Side-chain edits to a minibinder against a NUDIX domain-containing protein

The site considered here, on a NUDIX domain-containing protein from Rhodobacterales, is chemically mixed. Numerous arginines lie among aspartates, tryptophans and leucines, so a binder must cover nonpolar groups while compensating any charges that it shields from water. The candidate is a 66-residue minibinder with two helices and a trailing loop. Effects on binding are judged from predicted complexes, so structures and outcomes alike are computed, not measured.

Target sequence: MPDHGAIAEQIAALPICWDKKGRLRVLMVTSRDTGRWVMPKGWRMDGKSPWRAAKIEALEEAGAVGSISDQAIGSYHYIKRLRHGEALPCRVVVYPMVVDRLKRRWKERGERKRRWFPPRRAARLVDERELSTLLAGLEDMVRGGTIIGARRKAS

Starting binder sequence: QYDFENFSEEEFEQLQLELYRAYQRLVDSGASEAAIEAIKKQMKAHGRAFMKYLNKNDPEFYDDDQ

Predicted starting complex, target first:
Amino acid sequence: MPDHGAIAEQIAALPICWDKKGRLRVLMVTSRDTGRWVMPKGWRMDGKSPWRAAKIEALEEAGAVGSISDQAIGSYHYIKRLRHGEALPCRVVVYPMVVDRLKRRWKERGERKRRWFPPRRAARLVDERELSTLLAGLEDMVRGGTIIGARRKAS
Amino acid sequence: QYDFENFSEEEFEQLQLELYRAYQRLVDSGASEAAIEAIKKQMKAHGRAFMKYLNKNDPEFYDDDQ
């Protein structure tokens, strides 16, 4: 008997930049519910591509402005725990975004903190194993040219 | 009550994981709303202290407005 179980679909931005010494950084935000460090993420949006929805979440949650890729870098699964023991399995598709600037005022300012982390530190801060693995390997993926769509400035 | 002033980065990271695991167990067991809010409050207090640690010991280049 096949079990098609309803898996909720979400999207996330993985916002990146390079510091003045060329080191790769990942932008994280605190969740509003628990205060733990997470990627900007949310539900799919009617009438928008998933990467455009992820870009909107990065703007609203983190004040991040930049170029998002239409090519997912990966995905991860987690169980969203609801009140009274309910569980909602979720799959989150992750789109890399090269950040050009951070706005000083944005929609969720005051509800969330934001901070740049080295990717390996970000990997230690997230609870989801698949996301941790993605973050731990991010420097190698970028160095190898795997992250494509949000190209650095063309000359 | 934690003495965050002397925490290492590793201790902050480990405590984050422990608090989140405790939160998950309370939710899964159907703990009272008060117990769940109490652990969330601890998680947020830890988060504030960890942010202070990071700002002091590993400053960000985009975070001067916070």

The first variant changes Phe61 to Gly and Asp64 to Gly, both in the binder's trailing loop, and the modelled interaction gets stronger. The starting design cannot be placed reliably on the target, whereas this variant settles with the backbone of Gly61 hydrogen-bonded to that of target Trp116. Gly64 finds no lasting partner. Glycine may let the loop lie close against the target strand, although this comparison cannot divide the credit between the edits. The variant becomes the current lead, the design on which further edits are made.

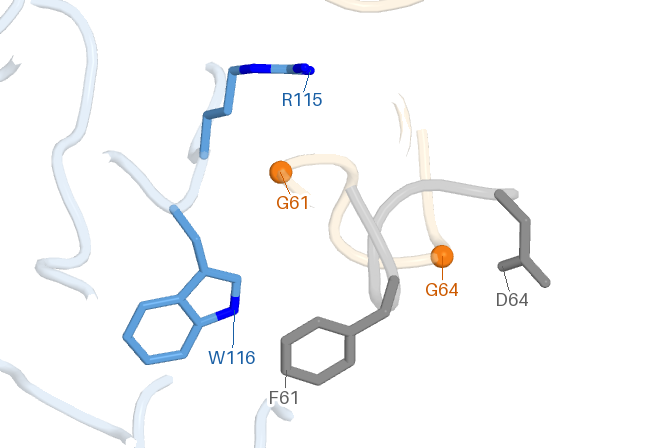
Phe61 to Gly and Asp64 to Gly near target Arg115 and Trp116, with the old binder laid onto the new pose, old side chains in gray, new in orange and target residues in blue. In every panel, a dashed line is a polar contact in that particular model; the text follows the consensus of the predictions, so the two can differ.

Changing Met43 to His in the binder's second helix sends computed binding sharply down. Met43 rests against Thr34 in a target loop, and with histidine the binder no longer has a dependable placement. A rigid ring may fit poorly where a flexible chain can adapt to the threonine. Met43 is retained.

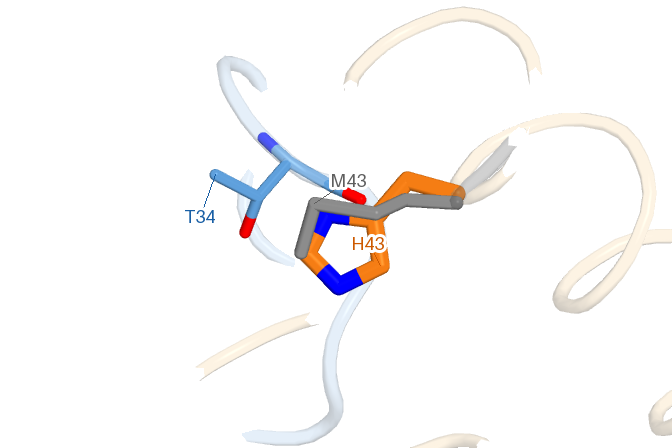
Met43 to His beside target Thr34, with the variant laid onto the earlier design's pose.

With Val27 to Ala in the first helix, computed binding goes up. Both side chains lie against target Arg81, but the variant adds a hydrogen bond to that arginine from binder Gln24, about one helical turn away. Removing the branches of valine plausibly gives the arginine room to reach the glutamine. The edit is carried into the current lead.

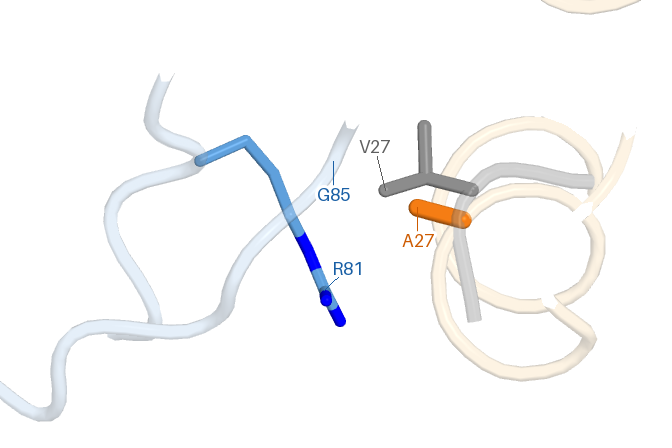
Val27 to Ala with target Arg81 and Gly85.

The next variant combines Lys44 to Tyr and Phe50 to Val in the second helix, and the modelled interaction gets much weaker. In the current lead, Lys44 only grazes target Arg32, Asp33 and Thr34, while Phe50 makes a nonpolar contact with target Leu125. The variant's position on the target is uncertain. Tyrosine could crowd the target loop, valine could fall short of the leucine, or both. Neither edit is kept.

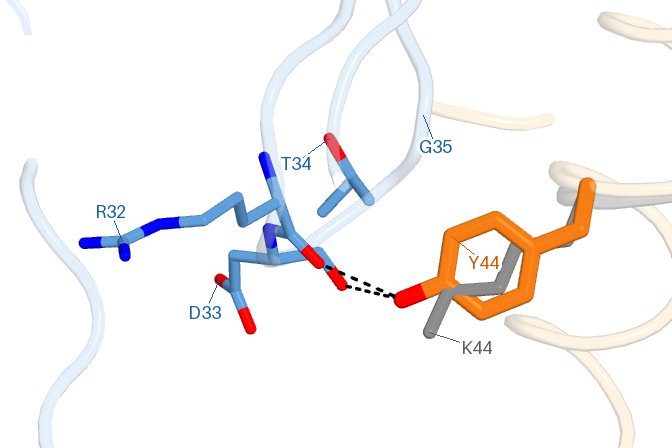
Lys44 to Tyr with target Arg32, Asp33, Thr34 and Gly35.

Asp58 to Tyr, in the trailing loop, brings computed binding far down. Asp58 makes a backbone hydrogen bond to target Arg115 and a salt bridge with target Arg121, and no well-defined complex emerges once it is replaced. A bulky neutral ring cannot supply the ion pair and may also disturb the backbone geometry. The aspartate stays.

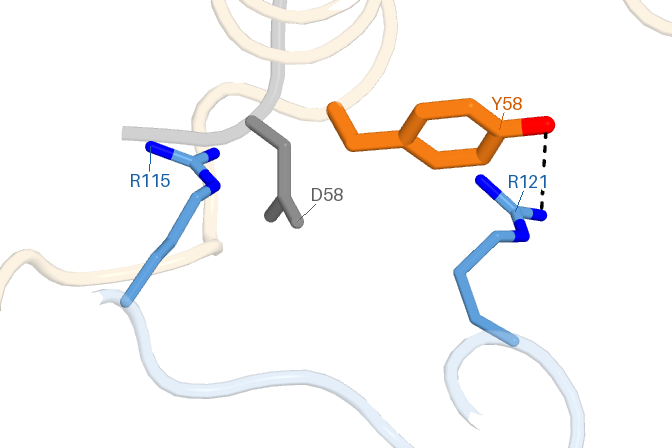
Asp58 to Tyr with target Arg115 and Arg121.

When Gly61 to Phe restores the starting residue at that loop position, the modelled interaction gets weaker. Phenylalanine leans on target Trp116, but the hydrogen bond between the two backbones is gone. This isolates a benefit of Gly61, which is retained, and suggests that close backbone pairing is worth more here than aromatic contact.

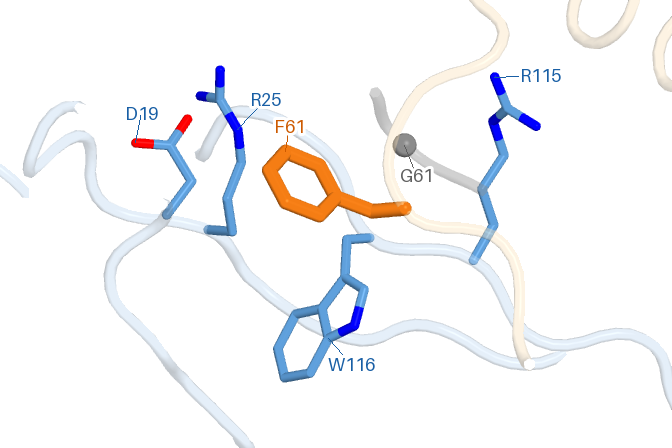
Gly61 to Phe with target Asp19, Arg25, Arg115 and Trp116.

Gln16 to Phe in the first helix is paired with Glu60 to Gly in the loop, and computed binding goes down steeply. Gln16 lies along target Arg36 and hydrogen-bonds to the backbone of target Leu125. Glu60 forms a salt bridge with target Arg23, though it also sits near the like charge of target Asp19. Neither new side chain can make these polar bonds, and the variant cannot be placed with confidence. Either edit could be responsible, and both are dropped.

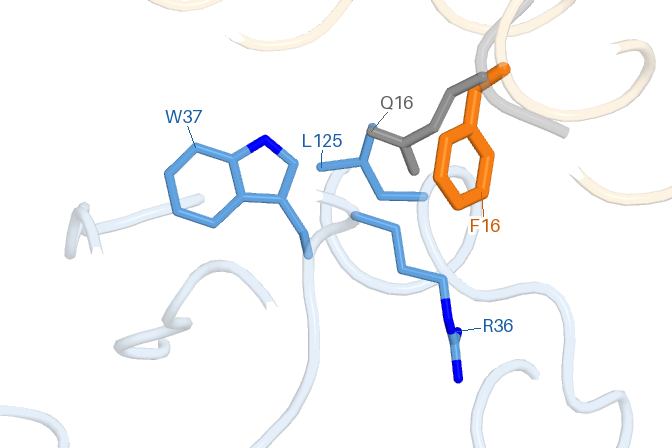
Gln16 to Phe with target Arg36, Trp37 and Leu125, the variant laid onto the earlier design's pose.

Making Lys40 to Tyr and Met43 to Gln together in the second helix leaves computed binding about the same. Position 40 trades a salt bridge with target Asp33 for packing against target Thr34 and Arg81. Gln43 preserves the contact with target Thr34, consistent with a preference there for a flexible chain. The binder also shifts: Glu9 pairs with target Arg115, Glu13 switches from target Arg124 to Arg121, and Gln16 hydrogen-bonds to target Asp127. Meanwhile binder Leu17 leaves that aspartate, and Tyr20 loses its hydrogen bond to target Arg36. Gains and losses appear to cancel, and the current lead is unchanged.

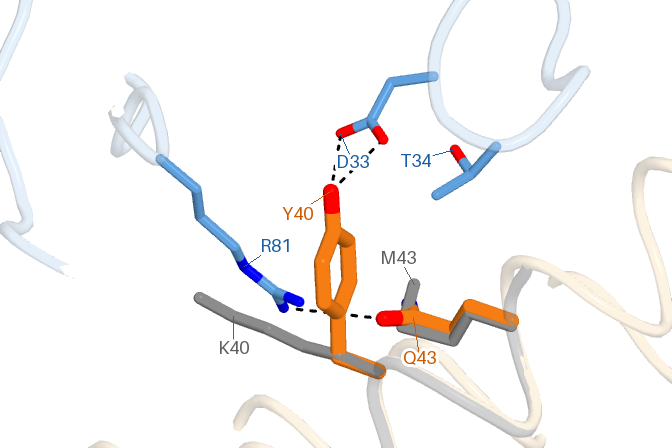
Lys40 to Tyr and Met43 to Gln with target Asp33, Thr34 and Arg81, the old binder laid onto the new pose.

After Tyr20 to Glu in the first helix, the modelled interaction is weaker. The tyrosine hydrogen-bonds to target Arg36 and rests against both it and target Asp127. Glutamate keeps only the aspartate contact, bringing two negative charges together, which probably accounts for part of the decline. Nearby, binder Glu13, Gln16 and Leu17 lose their packing against target Leu125, Arg36 and Asp127, respectively. New contacts from Lys44 to target Thr34 and from Glu60 to target Arg25 do not make up the difference, so Tyr20 remains.

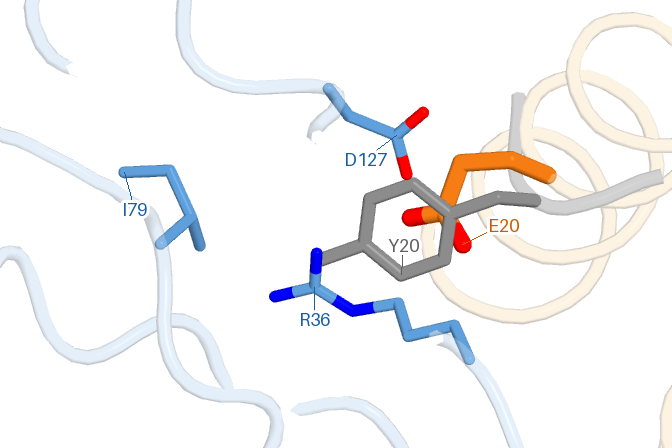
Tyr20 to Glu with target Arg36, Ile79 and Asp127.

Asp28 to Ala, further along the same helix, makes the modelled interaction far weaker. The aspartate forms a salt bridge with target Arg81, which alanine hardly reaches. At a distance, binder Asp63 also stops packing against target Arg114. The size of the loss suggests that the ion pair helps to anchor this end of the helix. The edit is discarded.

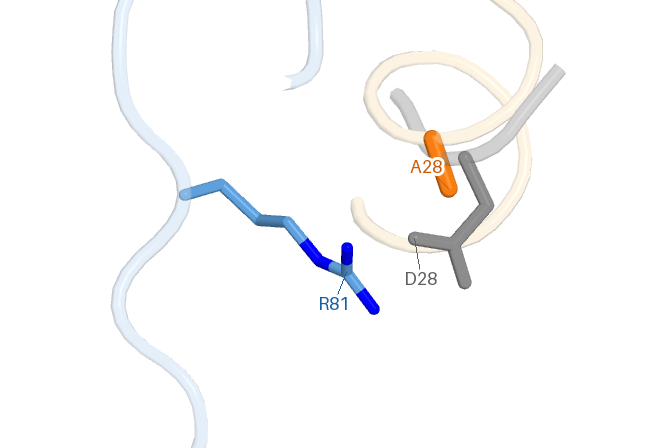
Asp28 to Ala with target Arg81.

In the trailing loop, Asp65 to Glu leaves computed binding essentially level. Asp65 makes salt bridges with target Arg109 and Arg114, whereas the longer glutamate merely brushes target Leu102 and Arg114. Preserving the charge thus fails to preserve the pairing, but these bridges may contribute little so near a presumably mobile chain end. The current lead keeps Asp65.

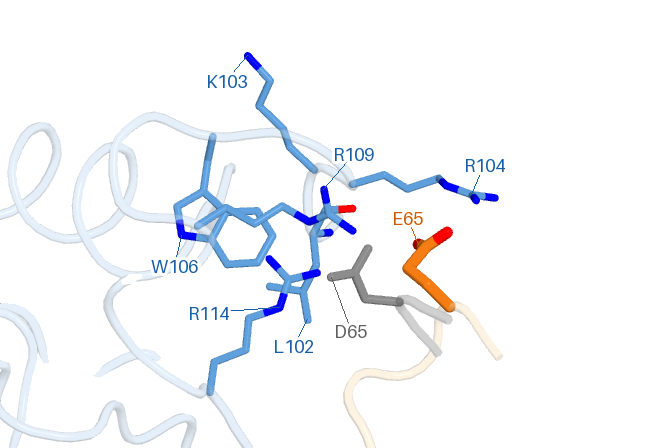
Asp65 to Glu with target Leu102, Lys103, Arg104, Trp106, Arg109 and Arg114.

Glu9 to Gln removes a charge early in the first helix, and computed binding goes up. Salt bridges with target Arg121 and Arg124 give way to simple packing against Arg121. The contacts alone do not explain the gain. One possibility is that a neutral amide costs less to remove from water, while other binder carboxylates already serve both arginines. Gln9 joins the current lead.

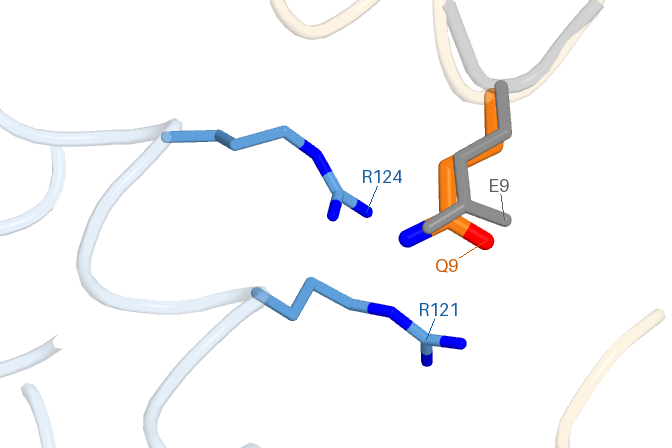
Glu9 to Gln with target Arg121 and Arg124.

At the same position, Gln9 to Pro makes no appreciable difference to the modelled interaction. Packing against target Arg121 dwindles to a slight touch. Proline is often tolerated near the start of a helix, and its parity with glutamine suggests that losing the charge matters more here than any particular contact. Gln9 is kept.

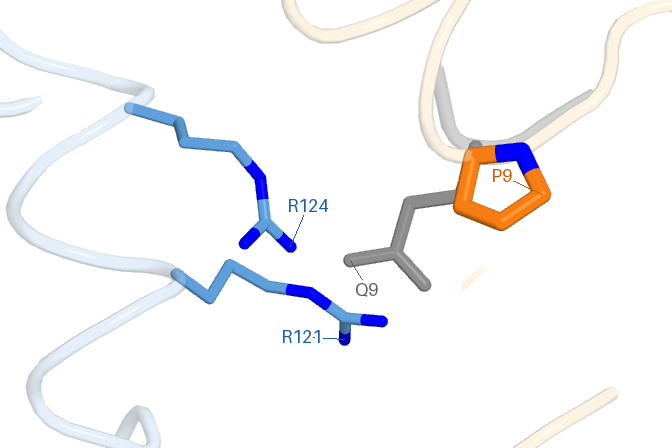
Gln9 to Pro with target Arg121 and Arg124.

With Glu33 to Asp and Met51 to Ile, both in the second helix, the modelled interaction gets stronger. Binder position 33 has no persistent contact with the target in either form, while position 51 sits against target Trp37 and Lys113 before and after. The stiffer, branched isoleucine may fit that surface more snugly, but the partners are unchanged and neither edit is tested alone. Both pass into the current lead.

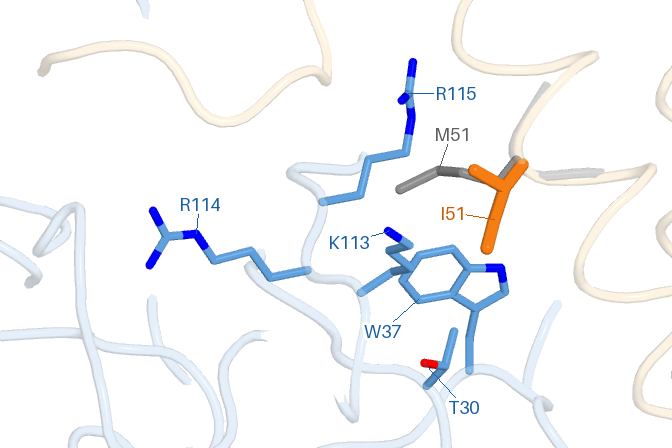
Met51 to Ile with target Thr30, Trp37, Lys113, Arg114 and Arg115.

Tyr62 to Ala removes a ring from the trailing loop, and computed binding holds roughly steady. Either residue only skims target Arg115 and Trp116, so the ring appears to add little. Target Arg121 exchanges its salt bridge with binder Asp58 for one with binder Glu13, which may offset the loss. The edit is not adopted.

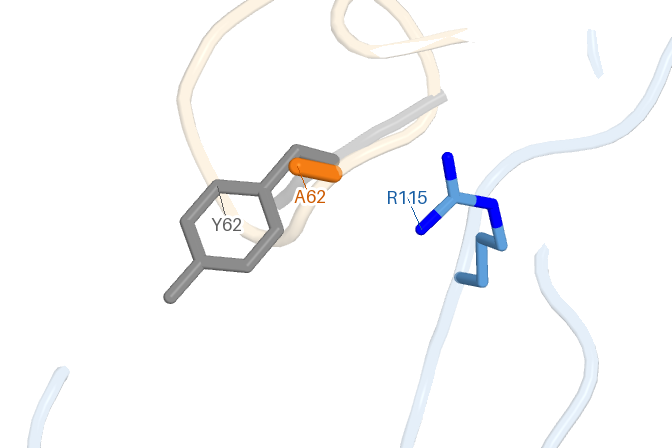
Tyr62 to Ala with target Arg115.

Leu17 to Trp in the first helix takes computed binding down by a wide margin. Leucine sits against target Asp127, whereas tryptophan makes only glancing contact with target Asp127 and Arg129, and the binder moves. Packing is lost between Gln9 and target Arg121, Glu13 and target Leu125, and Gln16 and target Arg36. Instead, Gln16 meets target Leu125, Met43 meets target Arg36, and Asp65 pairs with target Arg114. The indole is probably too large for the original arrangement, and Leu17 stays.

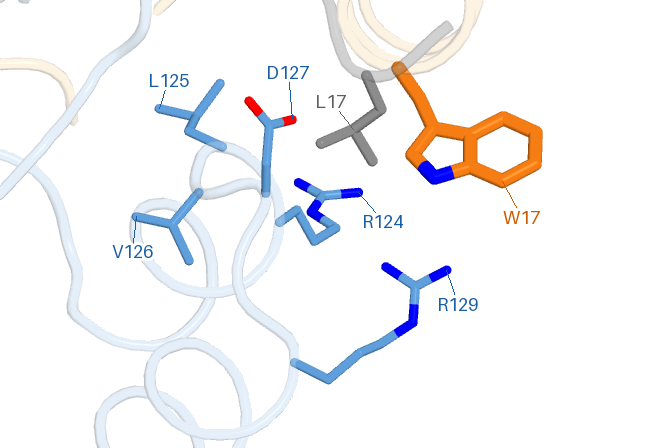
Leu17 to Trp with target Arg124, Leu125, Val126, Asp127 and Arg129.

When Glu10 to Arg in the first helix accompanies Tyr62 to Ala, the modelled interaction gets much weaker. Glu10 has no regular partner on the target and Tyr62 only skims it, yet the variant lacks a reliable placement. Because Tyr62 to Ala is neutral by itself, the result points to Arg10, alone or in combination. Direct contacts offer no explanation, though the reversed charge may be repelled by the target's many arginines. The current lead stands.

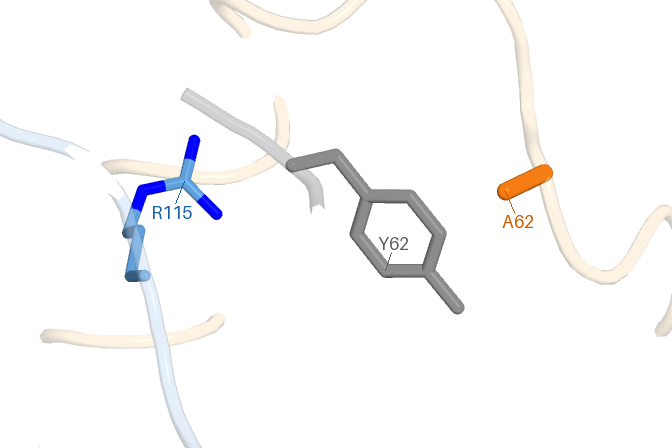
Tyr62 to Ala with target Arg115, the variant laid onto the earlier design's pose.

A variant with Gln16 to Val in the first helix and Gly47 to Thr in the second sends computed binding far down. Valine cannot reproduce the glutamine's hydrogen bond to the backbone of target Leu125 and may not reach target Arg36. Gly47 lightly touches target Gly35, where an added side chain could clash. Both new residues are also beta-branched, which helices often disfavor. No dependable complex results, the two effects cannot be separated, and neither edit is kept.

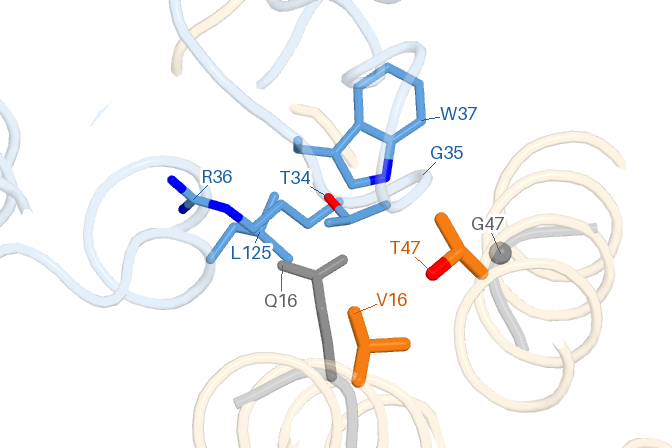
Gln16 to Val and Gly47 to Thr with target Thr34, Gly35, Arg36, Trp37 and Leu125, the variant laid onto the earlier design's pose.

The best design overall carries Glu9 to Gln, Val27 to Ala, Glu33 to Asp, Met51 to Ile, Phe61 to Gly and Asp64 to Gly. Its modelled interaction is far stronger than that of the starting design, and its interface is predicted with confidence.

Final binder sequence: QYDFENFSQEEFEQLQLELYRAYQRLADSGASDAAIEAIKKQMKAHGRAFIKYLNKNDPEGYDGDQ

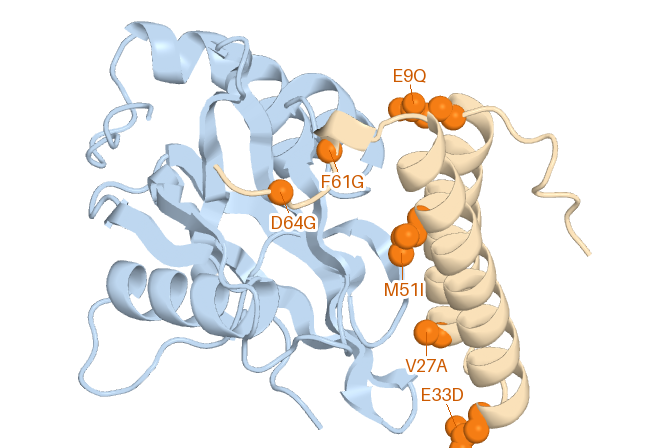
The whole final complex, with the target in pale blue, the binder in pale orange and the side chains that differ from the start as orange spheres.

Along the binder's first helix, the predictions favor a carboxylate at position 28 for target Arg81, with a small residue at 27 and Gln24 hydrogen-bonding to the same arginine. They favor tyrosine at 20 across target Arg36 and Asp127, a side chain of leucine's size at 17, and a neutral residue at 9. Gln16 links target Arg36 and Leu125, though it is only edited alongside other positions. Glu13 and Arg21 add salt bridges to target Arg124 and Asp127, respectively, whose individual worth is untested.

On the second helix, the models favor a flexible chain at 43 against target Thr34, and they place nonpolar residues at 50, 51 and 54 over target Trp37, Leu125 and Phe117. In the loop, they favor aspartate at 58 for target Arg115 and Arg121, and glycine at 61 for backbone pairing with target Trp116, while positions 62 and 65 tolerate the edits tried. The predictions argue against rings at 17, 43, 58 and 61, a negative charge at 20, removal of the acid at 28 and probably a positive charge at 10. Salt bridges appear unequal on this arginine-rich surface, so each is best judged at its own position.